# A nanobody against a DUF4440 protein from Sphingomonadales

The nanobody covers a patch of β-strands and an adjoining loop on its target, a DUF4440 domain-containing protein from Sphingomonadales. The strands offer a mixture of aromatic, aliphatic and polar side chains, while the loop carries a glycine and prolines.

Target sequence: MRFALLLAGALALAACNRDKPAPQPTVEEPQVADIEAALTDSAAGWNEGDMTRFLDIYSGDPRTAFVGGEEVIHGRGEIETRYRDRYDWSGPDPSDRGVLSFFTEDFRPLGQNHALYVGQYVLEYPEGKPPATGWTSLVFERDEGGHWRIISDHSS

Starting nanobody: QVQLQESGGGLVQAGGSLRLSCAASGTIIPNYEIGWYRQAPGKQREWVAGIFQGGIILYADFVKGRFTISRDNAKNTVFLQMNSLKPEDTAVYYCNRGRNGDDDEDYPWGKGTQVTVSS

Predicted starting complex, target first:
């Protein structure tokens, strides 16, 4: 007399499994919290000396752009070369790289799978060295796995 | 041209408090980052605390929990409340505009205000 619950549950599970990829649908608009989580994870890579984890936030699309100073570079490989050449990644201690964090200034959905993020990056150093700060303007794209990736990075 | 004027220094016993002021003329404080710095005799000037655009507040490790920075936009003034003062806090204190990331501009230093903490 309690087997009707099991049958209804089984049918519902089968329908859900067949037609919906697990993480989708969120049919929700882009949420700033998801972008902030992606940036926090990237900063954790920076802060522990894991350049691969830090850079994973960049899209693998060869048109992915980085604009900073007087340069424009494209592709995660060239972005990786820039960071490898400018910072010491030989150990986990962030003291020379600075401890990285982000603070949100503005966020705007650009459709279901794109968003504009404007924020302030901060690098904190020990021993009375002033923090380095700057603005970053990022275009994010949600990939097929539901992960947010940077496709354009303009940082000052 | 913006000018920043430091005031509020003095002589105080260890464990005491002082409140420093950084008054700006002509410039809207909310649009500029303001930092406090100090220089003890024979030492390099070091950063103490700062207010950044967007209201981000940061402190050097050696003053966290003892110093509080704040801003009064109506008075165009930034304050540094200094509590639990130690003899090693003895220095001339300066305020200055922070760099905005791509600006890379050095701003002139004021005369500062002397803080002396007696042991």
């Amino acid at each position: 007399m309690r087997f009707a619950l099991l049958l209804a549950g089984a049918l519902a599970l089968a329908a859900c499994n067949r037609d919906k990829p697990a993480p989708q649908p969120t049919v929700e608009e882009p949420q700033v919290a998801d972008i902030e989580a992606a940036l926090t994870d990237s900063a954790a890579g920076w802060n522990e000396g894991d350049m691969t984890r830090f850079l994973d936030i960049y899209s693998g699309d060869p048109r992915t752009a980085f604009v900073g100073g007087e340069e424009v570079i494209h592709g995660r490989g060239e972005i990786e070369t820039r960071y490898r050449d400018r910072y010491d990644w030989s150990g986990p201690d962030p003291s020379d790289r600075g401890v990285l964090s982000f603070f949100t200034e503005d966020f705007r959905p650009l459709g279901q799978n794109h968003a504009l993020y404007v924020g302030q990056y901060v690098l904190e150093y020990p021993e009375g060295k002033p923090p380095a700060t700057g603005w970053t303007s990022l275009v994010f794209e949600r990939d097929e796995g539901g992960h947010w990736r940077i496709i354009s990075d303009h940082s000052s | 041209q913006v000018q920043l004027q430091e005031s509020g220094g003095g002589l105080v016993q260890a464990g005491g408090s002082l409140r420093l002021s950084c008054a700006a003329s002509g410039t809207i404080i909310p649009n500029y980052e303001i930092g406090w710095y100090r220089q003890a005799p024979g030492k390099q000037r070091e950063w103490v605390a700062g207010i950044f655009q967007g209201g981000i507040i940061l402190y050097a490790d050696f003053v966290k929990g003892r110093f509080t920075i704040s801003r009064d936009n109506a008075k165009n003034t930034v304050f540094l409340q200094m509590n639990s003062l130690k003899p090693e806090d003895t220095a001339v204190y300066y305020c200055n505009r922070g760099r905005n990331g791509d600006d890379d501009e050095d701003y002139p230093w004021g005369k500062g205000t002397q803080v002396t903490v007696s042991s």

Residues are numbered sequentially along each chain, without an antibody numbering scheme. All structures are models, and every effect on binding is a computed estimate that no experiment has tested.

At the start, the nanobody's framework meets the target loop. Its Glu46 and Phe62 rest on target Gly128, while its Trp47 forms a backbone hydrogen bond with that glycine and lies against target Pro130 and Pro131. CDR2 reaches across the strands. Each variant is made from the best design so far and compared with it.

## CDR2 beside the target loop

L58D replaces a nanobody leucine that rests on target Pro131. The substitution is predicted to be strongly deleterious, and the model cannot place the variant reliably on the target. Aspartate probably gives up a nonpolar contact while bringing negative charge close to target Glu124.

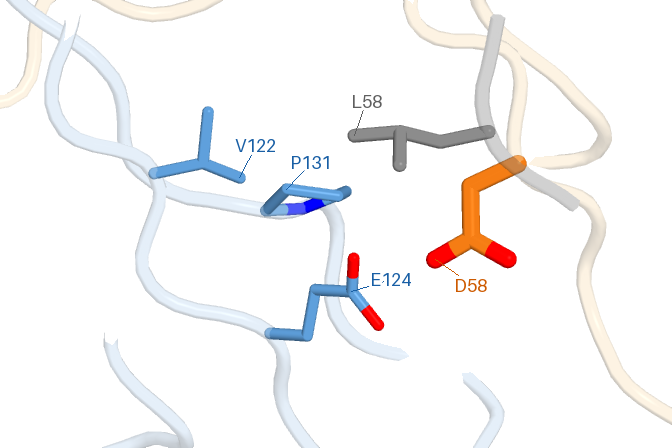
L58D is shown near target Val122, Glu124 and Pro131, with the old side chain in gray, the new one in orange and target residues in blue. Each close-up shows one of several predicted models, with close polar atoms joined by dashes; the text counts only contacts that most of the models share.

L58F puts an aromatic ring in place of the same leucine at target Pro131. It is predicted to be highly damaging, again with no dependable binding geometry. Phenylalanine is hydrophobic too, so the position seems to discriminate by size or shape. The starting design remains the best so far.

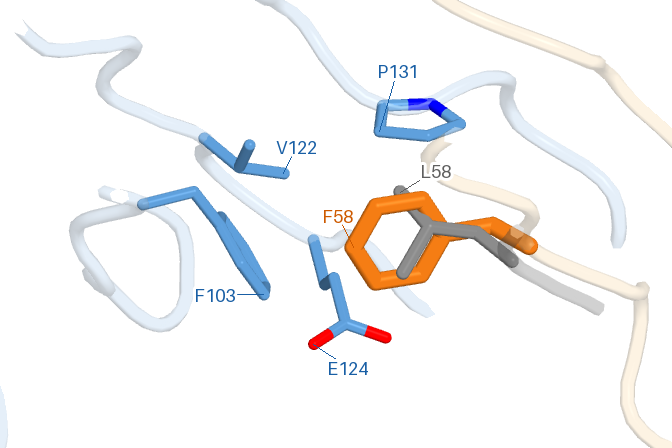
L58F is shown with target Phe103, Val122, Glu124 and Pro131.

## The strand face and CDR3

I56V+N100L+D102R shortens Ile56, which lies against target Phe103 and Gln120, and changes two CDR3 residues that have no stable target contact. The combination is predicted to be neutral and is not kept. Val56 retains the contact with target Phe103 but no longer reaches Gln120, and the nanobody's Leu58 picks up target Val122. Neither CDR3 residue engages. A smaller branched side chain apparently covers the phenylalanine adequately.

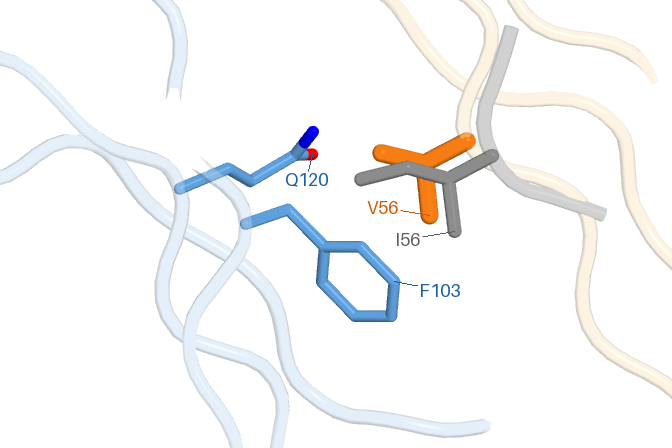
I56V is shown with target Phe103 and Gln120.

F52H+L58I+N100V alters Phe52, which sits on target Pro131 and Thr133, its neighbor on that proline, Leu58, and the unengaged Asn100. Together these are predicted to be severely deleterious, and no reliable complex emerges. The more polar histidine ring might suit the proline poorly, but the substitutions cannot be separated here.

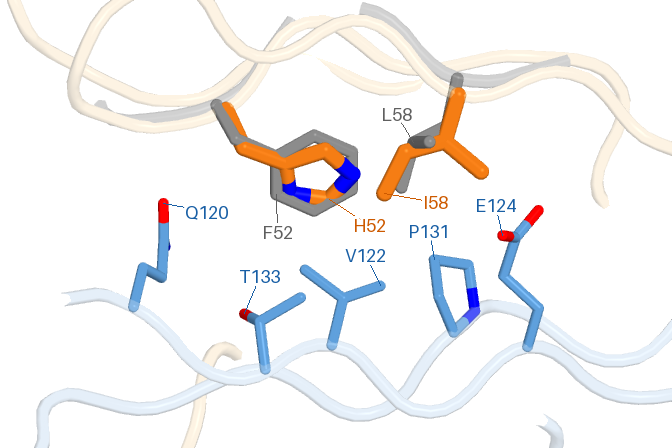
L58I and F52H are shown with target Gln120, Val122, Glu124, Pro131 and Thr133.

N100L changes only the CDR3 asparagine, which has no lasting contact with the target. It is predicted to be tolerated, without any gain, and is set aside. The leucine also finds no partner, so its hydrophobic surface presumably has nothing to bury against.

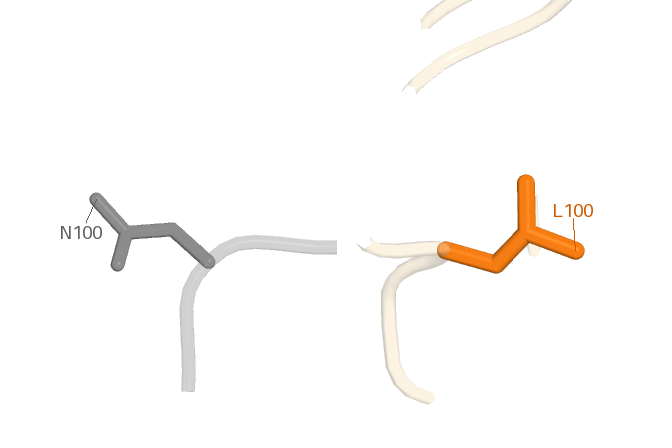
N100L is shown with the old binder laid onto the new pose and no target residue close enough to draw.

In L58I+R99S+D102E, the old Leu58 rests on target Pro131, Arg99 grazes target Thr133, and Asp102 has no steady partner. The result is predicted to be neutral, and the starting design stays. Ile58 spans target Val122, Glu124 and Pro131, Ser99 brushes Pro131 and Thr133, and Glu102 remains free. The nanobody gains a backbone hydrogen bond from Asn100 to target Pro131 but loses the one between Gln53 and target Gln120. Isoleucine can evidently fit at 58, so it is unlikely to explain the outcome of F52H+L58I+N100V by itself.

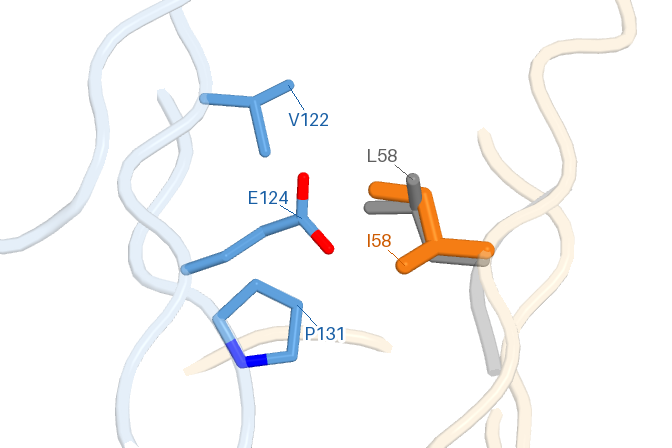
L58I is shown with target Val122, Glu124 and Pro131.

## Gln53 and the neighboring CDR loops

I28T+P30S+Q53R changes two CDR1 residues without stable target contacts, along with Gln53, which makes a backbone hydrogen bond to target Gln120 and lies on Trp135. This variant is predicted to be deleterious and is dropped. Arg53 stays on the tryptophan but loses the hydrogen bond, the nanobody's Tyr37 meets target Pro130, and the CDR1 pair still makes no steady contact. The lost bond may matter, although removing a proline could also loosen CDR1.

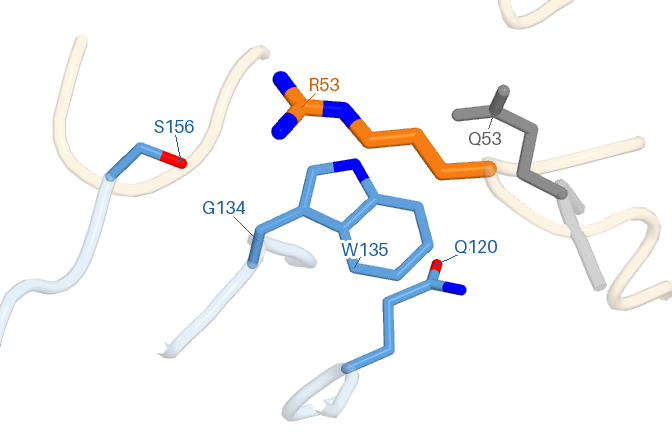
Q53R is shown with target Gln120, Gly134, Trp135 and Ser156.

N100G removes the side chain of the unengaged CDR3 asparagine. It is predicted to be beneficial, and this variant becomes the best design so far. Gly100 has no stable target contact either, so its contacts do not explain the gain. Glycine allows backbone angles that other residues disfavor, which may help the loop settle in a way that leucine does not.

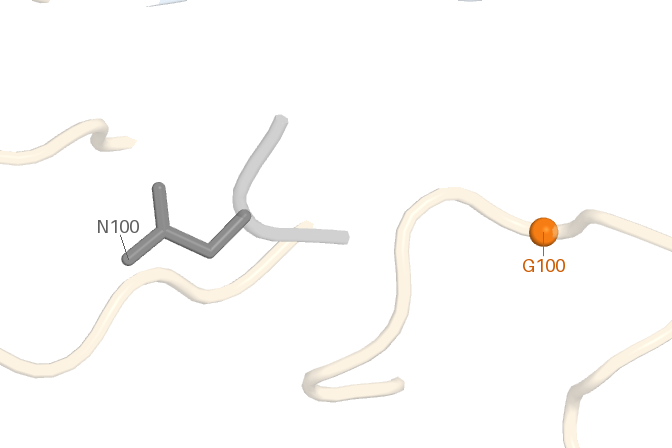
N100G is shown with the old binder laid onto the new pose and no target residue within drawing range.

## Positions 52 and 58 around target Pro131

F52Y+L58F+G101A changes Phe52, on target Pro131 and Thr133, Leu58, on Pro131, and Gly101, which has no steady contact. The set is predicted to be highly damaging. Tyr52 keeps the old partners, Phe58 covers target Val122, Glu124 and Pro131, and Ala101 touches target Tyr121 and makes a backbone hydrogen bond to it. The nanobody's Glu33 also gains hydrogen bonds to target Gln120 and Thr133. However, its Ile56 leaves target Gln120 and its Phe62 leaves target Gly128. New contacts may therefore reflect a shifted binder instead of a better fit.

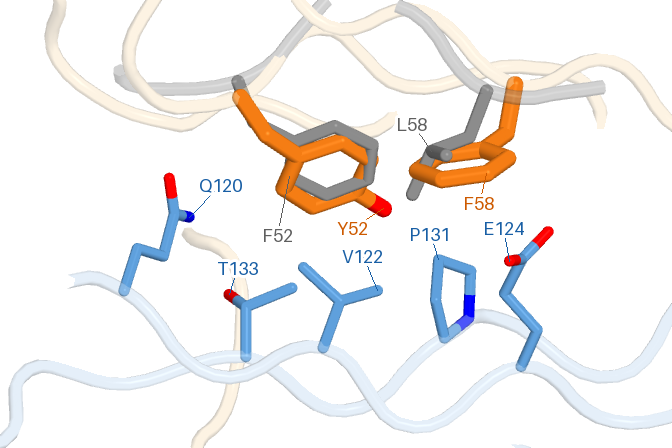
L58F and F52Y are shown with target Gln120, Val122, Glu124, Pro131 and Thr133.

L58F alone now replaces the leucine at target Pro131 in the Gly100 design. The substitution is predicted to be strongly deleterious here as well. The ring lies on target Phe103, Val122 and Glu124, away from the proline. Although Gly100 gains a backbone hydrogen bond to target Pro131, Ile56 and Phe62 lose the same contacts as in the previous variant. The larger ring plausibly disturbs how the nanobody sits across strands and loop.

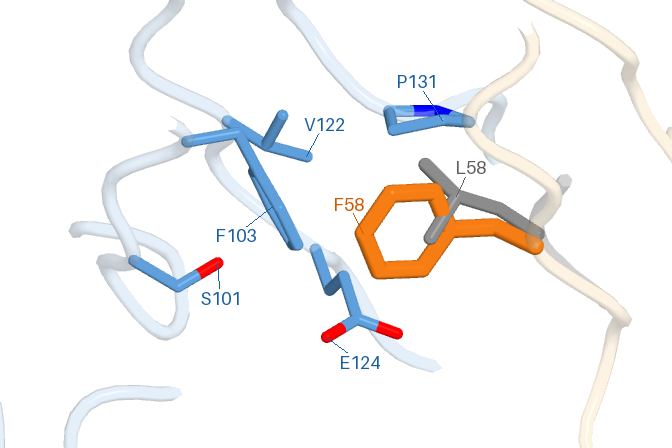
L58F is shown with target Ser101, Phe103, Val122, Glu124 and Pro131.

F52Y+L58F+D102Y again changes the two CDR2 residues on target Pro131, this time with the free Asp102. A severely damaging effect is predicted. Tyr52 holds target Pro131 and Thr133, Phe58 touches target Phe103, Val122, Glu124 and Pro131, and Tyr102 finds no steady partner. The nanobody's Phe62 once more leaves target Gly128. Since L58F is so costly alone, it is the likeliest cause.

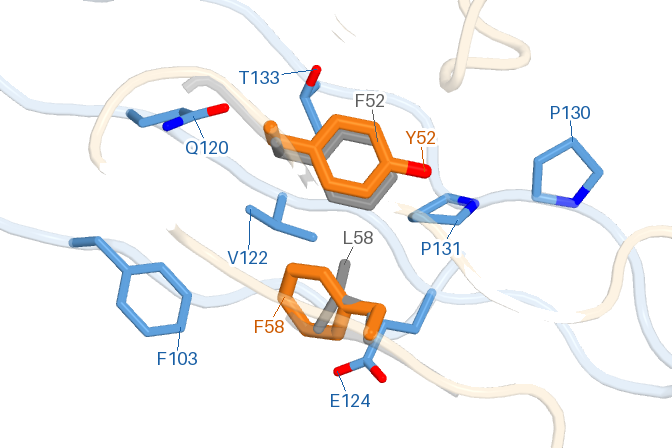
L58F and F52Y are shown with target Phe103, Gln120, Val122, Glu124, Pro130, Pro131 and Thr133.

## Around target Gln120 and Phe103

E33D+F52Y+Q53R changes Glu33, which only brushes target Gln120, Phe52 on target Pro131 and Thr133, and Gln53. In the Gly100 design, that glutamine hydrogen-bonds to both Gln120 and Trp135 of the target and lies against the tryptophan. The combination is predicted to be strongly deleterious. Asp33 gains a hydrogen bond to target Gln120 and Tyr52 keeps its partners, but Arg53 retains only the packing on Trp135. Losing the glutamine's bonds may outweigh the new one, though no single substitution can be blamed.

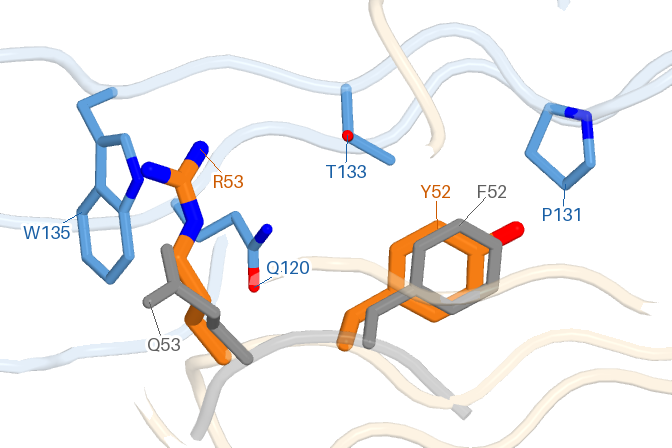
F52Y and Q53R are shown with target Gln120, Pro131, Thr133 and Trp135.

I56E+L58T+Y59G replaces Ile56 on target Phe103 and Gln120, Leu58 on target Pro131, and Tyr59, which grazes target Glu124. This variant is predicted to be highly damaging, and its placement on the target is uncertain. A charge beside the phenylalanine, less nonpolar surface at 58 and a flexible glycine in the strand could each contribute.

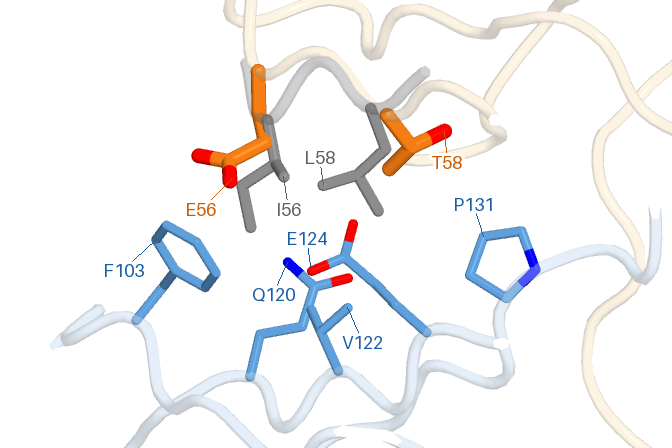
L58T and I56E are shown with target Phe103, Gln120, Val122, Glu124 and Pro131, with the variant laid onto the earlier design's pose.

F52Y+I56L+D102Y changes Phe52 on target Pro131 and Thr133, Ile56 on target Phe103 and Gln120, and the unengaged Asp102. The trio is predicted to be tolerated but no better, so the Gly100 design stays. Tyr52 and Leu56 preserve the old contacts, and Tyr102 skims target Tyr87. The nanobody's Phe62 leaves target Gly128, while its Tyr37 reaches target Pro130 and its Gly100 forms a backbone hydrogen bond with target Pro131. Tyrosine at 52 thus seems acceptable, and losing the Phe62 contact need not be costly.

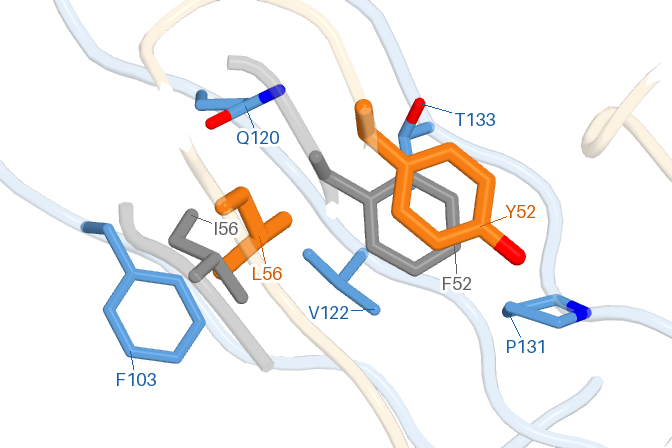
I56L and F52Y are shown with target Phe103, Gln120, Val122, Pro131 and Thr133.

## Where CDR2 and CDR3 meet

F52I+Y59I+R99H replaces Phe52 on target Pro131 and Thr133, Tyr59 at the edge of target Glu124, and Arg99, which in this design hydrogen-bonds to target Thr133. The combination is predicted to be advantageous and becomes the best design so far. Ile52 only brushes target Gln120, Val122 and Thr133, and Ile59 has no stable contact. His99 now lies on target Pro131, and Gly100 makes a backbone hydrogen bond with that proline. Meanwhile, Gln53 loses its hydrogen bond to target Trp135, and Ile56 leaves target Gln120. A smaller residue at 52 may let CDR3 close on the proline, but the credit belongs to the three substitutions together.

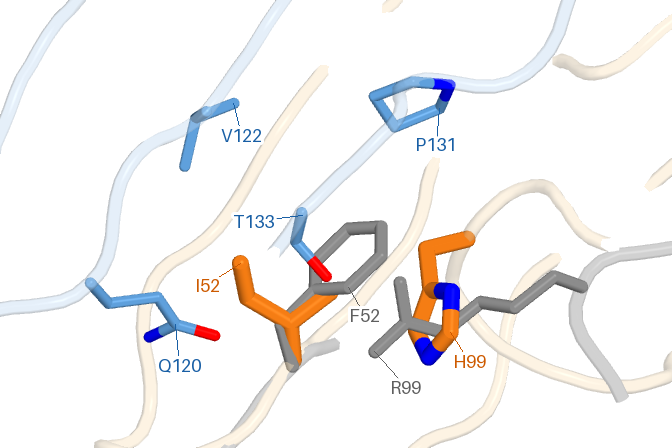
F52I and R99H are shown with target Gln120, Val122, Pro131 and Thr133.

## CDR2 against the target's aromatic residues

I56Y enlarges the isoleucine that now touches only target Phe103. It is predicted to be severely deleterious. Tyr56 still meets the phenylalanine, and Glu33 gains a hydrogen bond to target Gln120. Yet Gln53 loses its backbone bond to that residue, and both His99 and Gly100 let go of target Pro131. The bulky ring probably displaces the nanobody enough to disrupt contacts elsewhere.

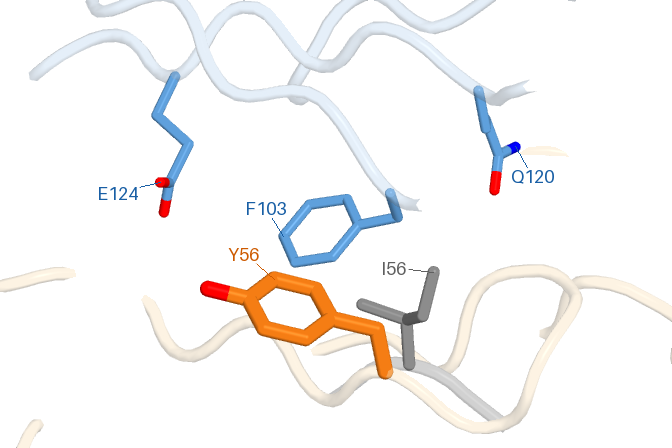
I56Y is shown with target Phe103, Gln120 and Glu124.

Q53R alone replaces the glutamine that makes a backbone hydrogen bond to target Gln120 and rests on Trp135. The change is predicted to be neutral and is not adopted. Arg53 keeps both interactions, unlike in the earlier combinations. Either long side chain can apparently cover the tryptophan, so the earlier penalties may stem from the accompanying substitutions or the different background.

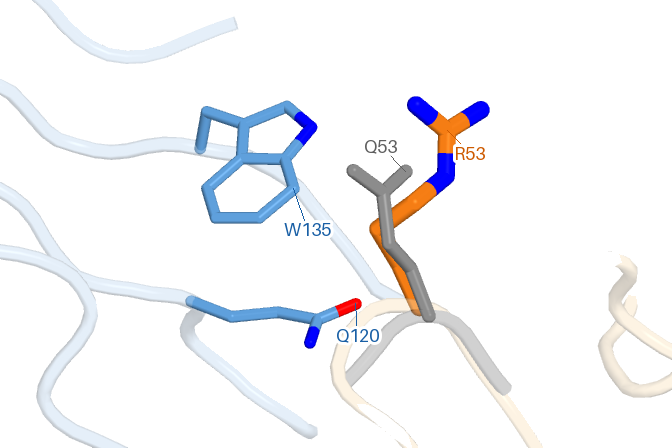
Q53R is shown with target Gln120 and Trp135.

I56L moves the branch point of the side chain resting on target Phe103. It is predicted to be damaging, though less so than tyrosine, and Ile56 is retained. Leu56 keeps its contact and Gln53 regains a hydrogen bond to target Trp135, but Gly100 loses its backbone bond to target Pro131. Because leucine was tolerated within F52Y+I56L+D102Y, its fit likely depends on the surrounding residues.

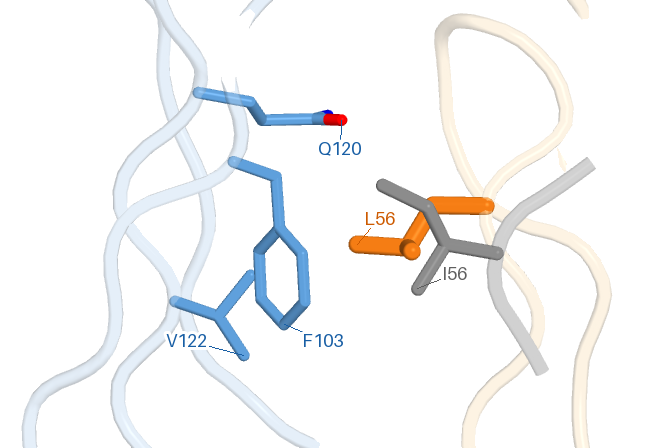
I56L is shown with target Phe103, Gln120 and Val122.

## What this target wants from a binder

The best design overall carries F52I+Y59I+R99H+N100G. It is predicted to bind better than the starting nanobody, with moderate confidence in the modeled interface.

Final nanobody: QVQLQESGGGLVQAGGSLRLSCAASGTIIPNYEIGWYRQAPGKQREWVAGIIQGGIILIADFVKGRFTISRDNAKNTVFLQMNSLKPEDTAVYYCNRGHGGDDDEDYPWGKGTQVTVSS

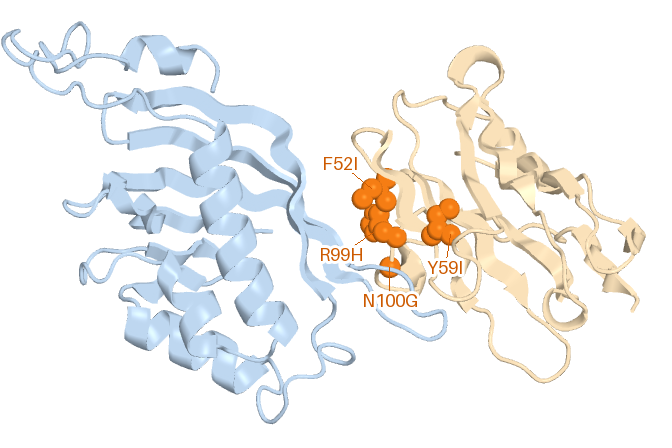
The final complex is shown with the target in pale blue, the binder in pale orange and the side chains that differ from the start as orange spheres.

The predictions favor a binder that holds the target loop from two directions. Framework Glu46, Trp47 and Phe62, which were never varied, meet target Gly128, with Trp47 also covering Pro130 and Pro131. From CDR3, His99 lies on target Pro131 and Gly100 bonds to its backbone. Glycine at 100 is the only substitution predicted to help alone; Ile52, Ile59 and His99 are supported as a group.

On the strands, the models favor medium-sized aliphatic side chains. Position 58 suits leucine, or possibly isoleucine, against target Val122 and Pro131. Position 56 suits isoleucine against target Phe103, with valine or leucine tolerated in particular combinations. Position 53 accepts a long side chain, glutamine or in the final design arginine, that covers target Trp135 and preserves the backbone hydrogen bond to Gln120.

The predictions argue against aspartate or phenylalanine at 58, tyrosine at 56, and making both positions polar at once. They also give no reason to pursue extra contacts for their own sake, since several variants gain hydrogen bonds and are still predicted to bind much more weakly.